The target was a DUF302 domain-containing protein from Gammaproteobacteria.

Target sequence: MIYKKQTAKSVTTAFEAMQAAVKAHGFGVLHTYDFKQTLADKGFPLAHGCIVMEVCNPKQASEVLAMDMALNMALPCRVSIYEQDGTTWIGMVPPTEQLSLISGDERIAEAARGVEAAMKEMIDEAA

The binder was a 118-residue nanobody, numbered sequentially along its chain.

Starting design: QVQLVQSGGGLVQAGGSLRLSCAASVRIFGIILMGWYRQAPGKQRELVADITRSGYTDYADSGKGRFTISRDNAKNTVYLQMNRLKPEDTAVYYCHAWYWGNGMRQAWGQGTQVTVSS

Computed backbone of the complex, before any changes:
């Protein structure tokens, strides 16, 4: 399932709010993708803003990778900020759902729930 | 460092109710997620329910509709109301929290036995 919140902010303003929320929670933004700009540069216009952020808590990432390196295939966590039907959304596929595709280990699930709760707070604050 | 102190639990007949409580023994800021896990003999520990600081709840299917989690942020306390208890709910119940300390940290309660007789 998807976790998402709508916001009255523009995509750009929601992105700035999300960057601040990530930093305030001790997470880092590793990379940011502007899908509208990237597609336009390749000749495929997109009418709506869409920014994707790769967000990481280094300590938690290190701990789960020490348990199972295959988890790298679902990391870092991703948060999207996008326009749809005149509304701006901030959302994610929850870390618990992403990591469960790779591992059934309860210790990994427990870690994922903590990161997911923190990311829900970031999204709520930024929206 | 943070200790979670559990209360409640015990023996109850099927169809009965119990309320579990869990409080942080040291005042802390930034408890992100509090909840309950359980472990029956010979089984892996499993989530029962949890609740975020803002009040979003998640319930395992086994207790959905029968169990209610609630949270008092001012007291850093979480409650689990368990209604219509079944023998398969028999387990040791553990309080769990994610919190902000020096980074994200977790804590576990000592465990409390819940036994549901038929």
């Amino acid at each position: 399932m998807i976790y998402k919140k709508q916001t009255a902010k523009s995509v750009t303003t929601a992105f700035e709010a999300m960057q601040a929320a990530v930093k305030a929670h001790g997470f880092g933004v590793l990379h940011t993708y502007d899908f509208k700009q990237t597609l336009a540069d390749k000749g495929f216009p997109l009418a709506h803003g869409c920014i994707v952020m790769e967000v990481c808590n280094p300590k938690q990432a290190s701990e789960v990778l020490a348990m199972d390196m295959a988890l790298n295939m679902a990391l870092p966590c991703r948060v999207s900020i996008y326009e749809q039907d005149g509304t701006t959304w901030i959302g994610m596929v929850p870390p618990t759902e992403q990591l469960s595709l790779i591992s059934g280990d309860e210790r990994i699930a427990e870690a994922a729930r903590g990161v997911e709760a923190a990311m829900k707070e970031m999204i709520d604050e930024a929206a | 460092q943070v200790q979670l102190v559990q209360s409640g639990g015990g023996l109850v007949q099927a169809g009965g109710s119990l309320r579990l409580s869990c409080a942080a023994s040291v005042r802390i800021f930034g408890i992100i997620l509090m909840g309950w896990y359980r472990q029956a003999p010979g089984k892996q520990r499993e989530l029962v329910a949890d609740i975020t600081r803002s009040g979003y709840t998640d319930y395992a299917d086994s207790g959905k509709g029968r169990f209610t989690i609630s949270r008092d942020n001012a007291k850093n306390t979480v409650y689990l109301q368990m209604n219509r208890l079944k023998p398969e709910d028999t387990a040791v119940y553990y309080c769990h929290a994610w919190y902000w300390g020096n980074g994200m940290r977790q804590a576990w309660g000592q465990g409390t036995q819940v036994t549901v007789s038929s």

The site was mostly helical, comprising the target's stretch from E110 to E121 and the neighboring H25, F27 and K59. All structures and effects reported here were computed, and none was measured.

After I32P and R53M, the predicted affinity for the target was lower. I32 in CDR1 had rested against the target's A117 and A118, and R53 in CDR2 had formed a salt bridge with its E121. Methionine lacks the charge for that bridge and proline constrains the backbone, but the variant could not be placed reliably, leaving the cause open.

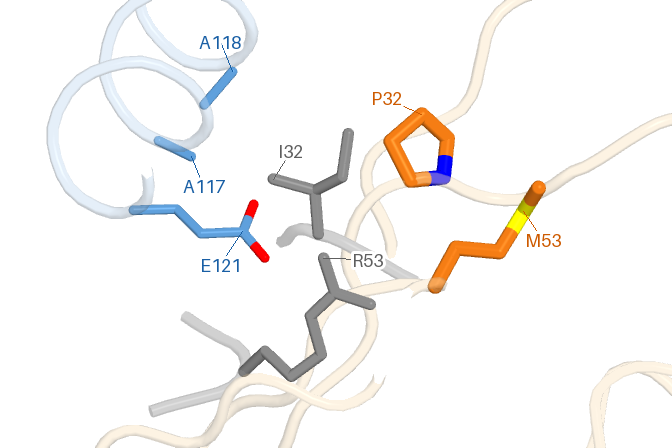
I32P and R53M near target A117, A118 and E121, with old side chains in gray, new ones in orange and target residues in blue. Throughout, dashed lines are the polar contacts of just the one model drawn; a bond that most other predictions lack is treated as absent in the text.

The next variant carried Y56D, W98F and M104L; modelled affinity decreased relative to the working design. Y56 had hydrogen-bonded to the target's K5. In CDR3, W98 had donated a hydrogen bond to the backbone of target E110, which phenylalanine cannot do, and M104 had contacted target F27 and G114. The new binding mode was uncertain.

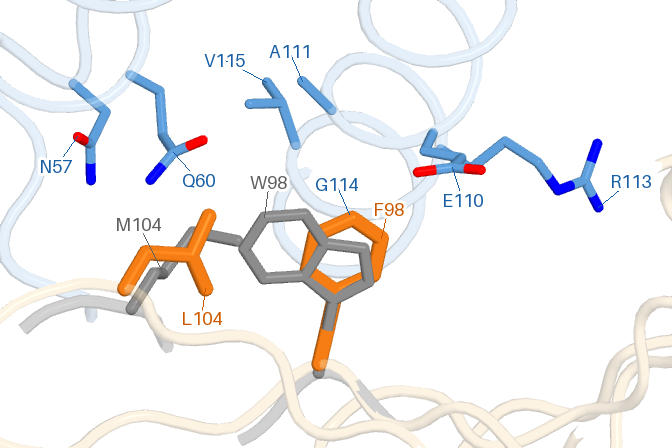
M104L and W98F, overlaid on the earlier pose, near target Q60, E110, G114 and V115.

Relative to the working design, I32R and Y56R made the nanobody a poorer predicted binder. No dependable complex emerged. A long, charged side chain may have suited the target's A117 and A118 poorly, while arginine at position 56 risked repulsion from its K5.

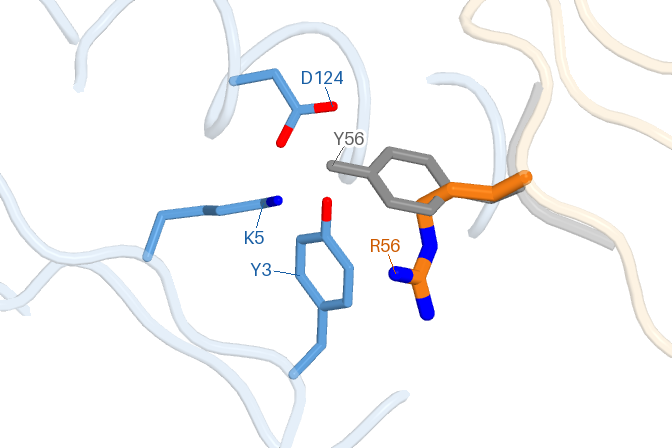
Y56R, overlaid on the earlier pose, near target Y3, K5 and D124.

The R53I and S54G variant was predicted to be less able to bind, and its orientation was unresolved. S54 had only grazed the target's D124, so removal of the charge that paired with its E121 seemed the likelier cause.

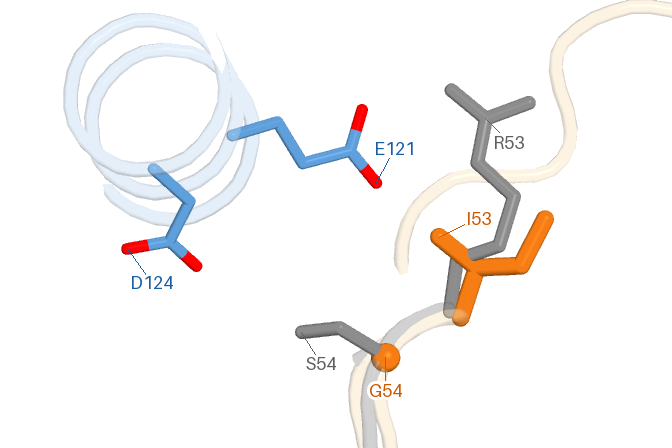
R53I and S54G, overlaid on the earlier pose, near target E121 and D124.

The model suggested that I32V, W100Y and M104L enhanced recognition of the target. V32 kept contact with target A117, Y100 gave up target F27 but hydrogen-bonded to H25, and L104 lay against target V115. These smaller side chains may have seated the loops better, even though Y56 lost its contacts with target K5 and D124 and W98 lost its hydrogen bond. This variant became the working design.

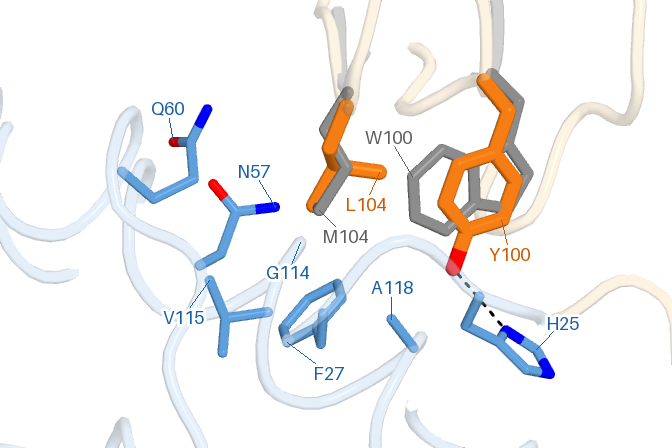
M104L and W100Y near target H25, F27, G114 and V115.

Following R53K and L104M, the binder was expected to bind more weakly. M104 spread across the target's F27, Q60, G114 and A118, and W98 regained its hydrogen bond. However, the shorter K53 scarcely reached target E121, suggesting that positive charge alone could not replace arginine.

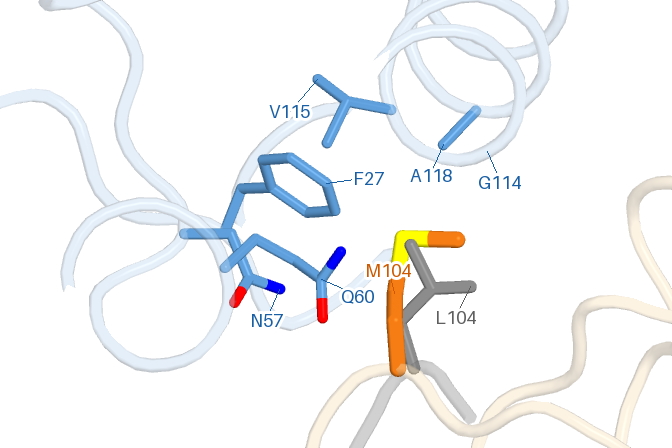
L104M near target F27, Q60, G114, V115 and A118.

After D58T and Q106S, the computed affinity was higher, and both were retained. D58 had formed a salt bridge with the target's R113, whereas T58 made no persistent contact; position 106 made none before or after. Framework Y37 now hydrogen-bonded to target R113, H96 met target E110, and L104 reached target F27. The rearranged interface apparently more than compensated for the lost bridge.

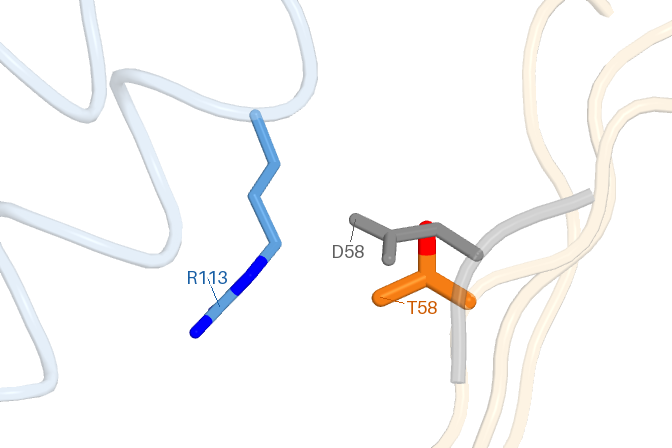
D58T near target R113.

A further variant combined Y56Q, Y100L and L104M; predicted affinity fell relative to the working design. Position 56 stayed peripheral. L100 still touched the target's H25 but could not hydrogen-bond to it, M104 exchanged target V115 for G114, and V32 lost target A117. Any of these could have contributed.

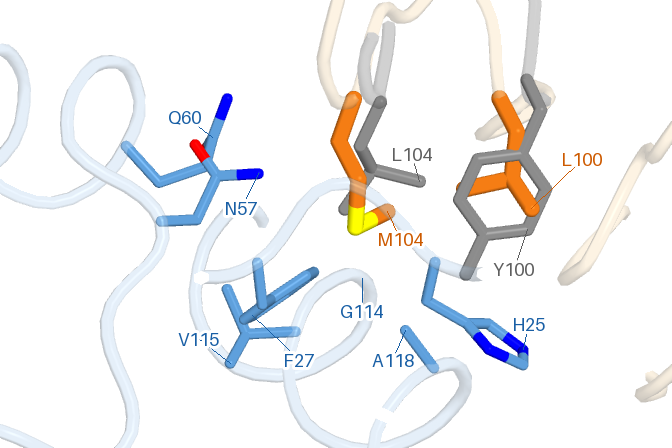
L104M and Y100L near target H25, F27, G114 and V115.

Compared with the working design, W98F and Y100L gave a poorer binder in the model. F98 kept the target's A111 and G114 but lost Q60 and E110, and L100 again lacked the hydrogen bond to target H25. Added nonpolar contacts from V32 and L104 apparently did not make up for these losses.

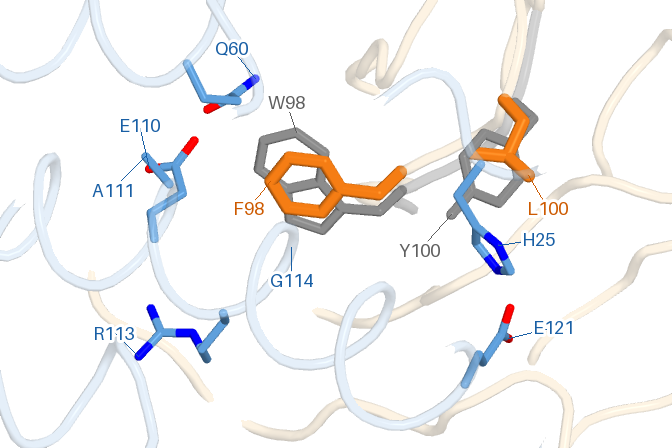
W98F and Y100L near target H25, Q60, E110, A111 and G114.

The L33I, R53L and Y100M variant was predicted to be far less able to bind and had no well-defined placement. L33 in CDR1 had lain against the target's R113 and A117, a fit that branching closer to the backbone might disturb. The other mutations removed the groups that had bonded to target E121 and H25.

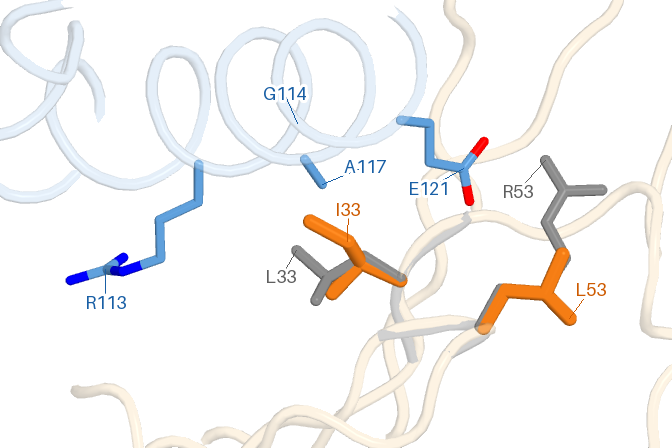
L33I and R53L, overlaid on the earlier pose, near target R113, A117 and E121.

The model indicated that V32I, R53M and L104M hindered recognition. I32 reached the target's A118, M104 broadened its footprint, and S54 and Y100 gained hydrogen bonds to target E121 and the H25 backbone, respectively. M53 touched target E121 without a salt bridge, a loss that may have outweighed the extra contacts.

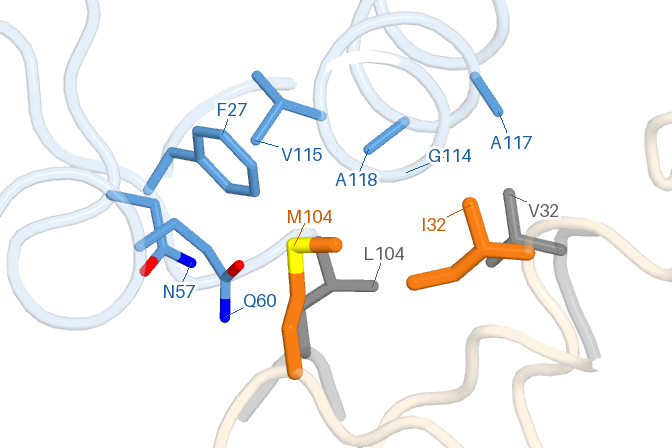
L104M and V32I near target F27, Q60, G114, V115, A117 and A118.

Following L33I, W98I and Y100V, modelled binding was much weaker, and the complex was poorly determined. Besides altering the contact with target R113 and A117, these mutations replaced the rings lying over target G114 and H25 with short, branched side chains that probably could not reach as far.

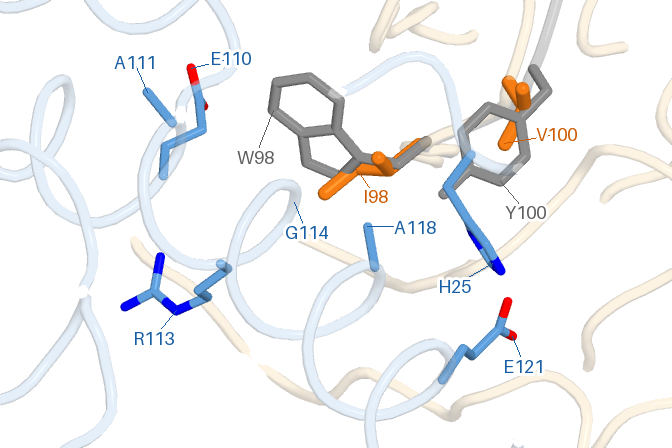
W98I and Y100V, overlaid on the earlier pose, near target H25, E110, A111 and G114.

After V32I and L33E, the expected affinity was far lower, with no trustworthy binding geometry. Isoleucine at position 32 had been compatible with binding in the starting design, which pointed toward E33. Although the target's R113 was nearby, a carboxylate was probably a poor substitute for leucine against A117.

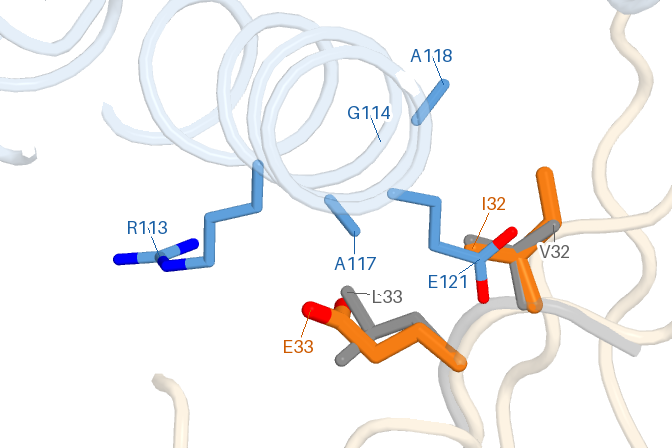
V32I and L33E, overlaid on the earlier pose, near target R113, A117, A118 and E121.

Another variant carried V32I, Y100R and L104G; computed affinity dropped sharply relative to the working design, and the arrangement of the complex was unclear. Glycine removed the side chain that had covered the target's F27 and V115, plausibly exposing that hydrophobic patch, while arginine replaced the ring beside target H25.

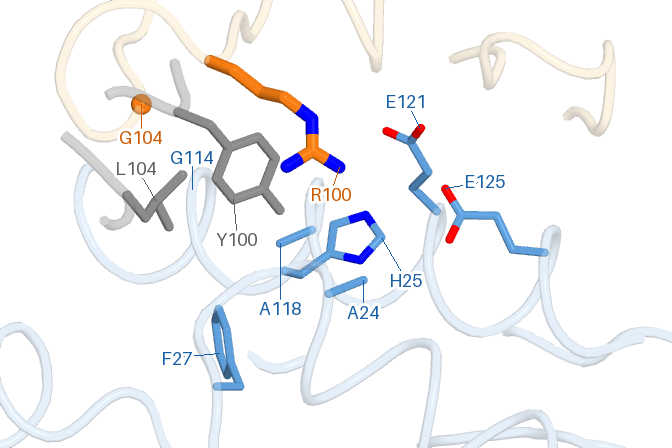
Y100R and L104G near target H25, F27, G114 and E121.

Relative to the working design, Y56D, W98H and N102G made the nanobody a better predicted binder. Position 56 lost only a glancing contact with target K120, and position 102 had no lasting contact in either form. H98 covered less surface than tryptophan but hydrogen-bonded to both the side chain and backbone of target E110, a plausible source of the gain. Y100 also bonded to target E121, and L104 reached target G114. All three mutations were carried forward.

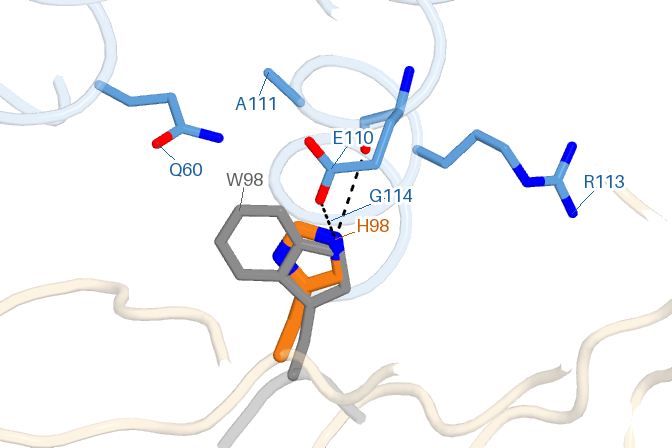
W98H near target Q60, E110, A111 and G114.

The H96N and Y100L variant was predicted to be better able to bind and became the working design. N96 preserved the hydrogen bond that histidine had made to the target's E110. L100 kept target H25 but lost A118 and the hydrogen bond to E121, so the contacts did not explain the gain. Y100L had earlier accompanied losses; its effect may have depended on its neighbors, or H96N may have supplied the benefit.

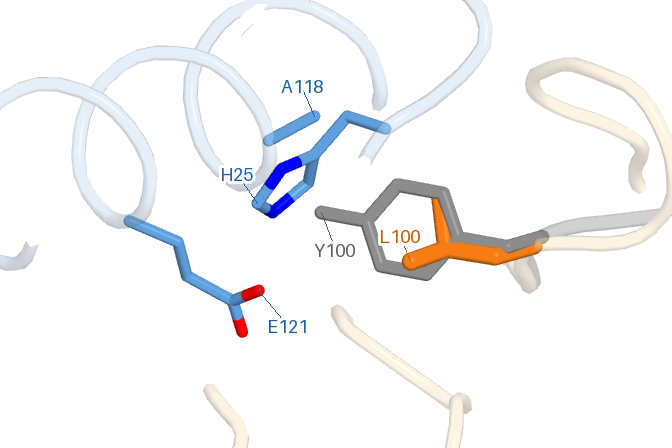
Y100L near target H25, A118 and E121.

The model suggested that L33I and L100F greatly hindered recognition. F100 added contact with the target's F27, but I33 held only target A117 and lost R113, as did the hydrogen bond from Y37. Every variant altered at position 33 had suffered a large predicted loss, implicating that position, although it was never mutated alone.

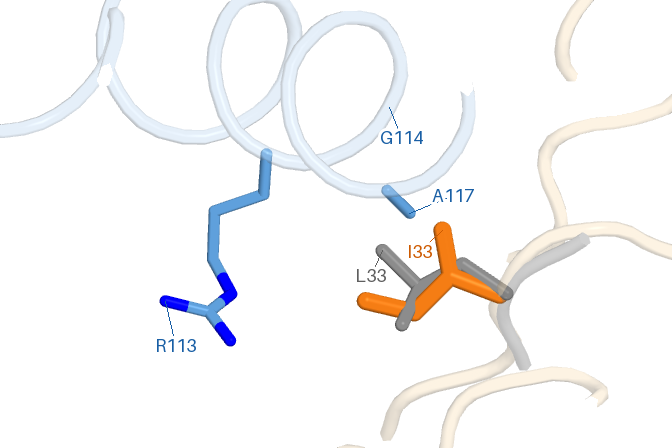
L33I near target R113, G114 and A117.

The best design overall was the one obtained with H96N and Y100L. It differed from the start by I32V, Y56D, D58T, H96N, W98H, W100L, N102G, M104L and Q106S, and was predicted to bind far better, with a confidently modelled interface.

Final design: QVQLVQSGGGLVQAGGSLRLSCAASVRIFGIVLMGWYRQAPGKQRELVADITRSGDTTYADSGKGRFTISRDNAKNTVYLQMNRLKPEDTAVYYCNAHYLGGGLRSAWGQGTQVTVSS

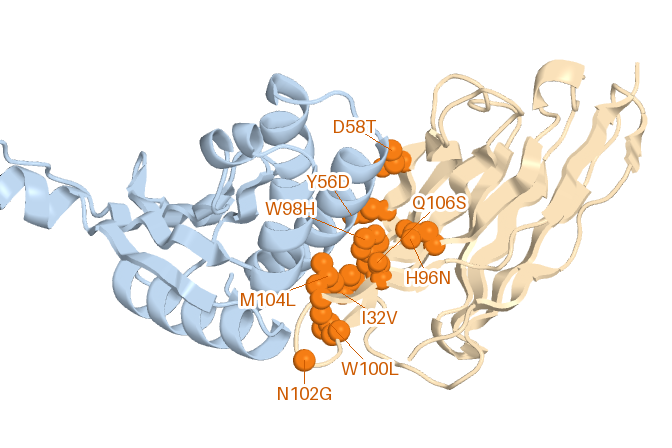
The final complex, with the target in pale blue, the binder in pale orange and side chains that differ from the start as orange spheres.

The predictions favored a binder that gripped the target's E110 to E121 helix with both polar and nonpolar side chains. Target E110 was best served by compact hydrogen-bond donors, N96 and H98, with framework W108 alongside. Target R113 was held by the binder's L33, Y37 and L47 and did not need a salt bridge from position 58. Target E121 favored arginine at position 53, with V32 beside it. Leucine at position 104 suited the target's F27, G114 and V115, while target H25 accepted tyrosine or, in the final context, leucine at position 100.

The predictions argued against replacing L33, even with isoleucine, or R53, even with lysine. They also disfavored variants that put phenylalanine or isoleucine at position 98, or that changed L104 to methionine or glycine, and additional contacts did not reliably mean stronger modelled binding. Because mutations were always made in groups, these preferences remained inferences about individual residues.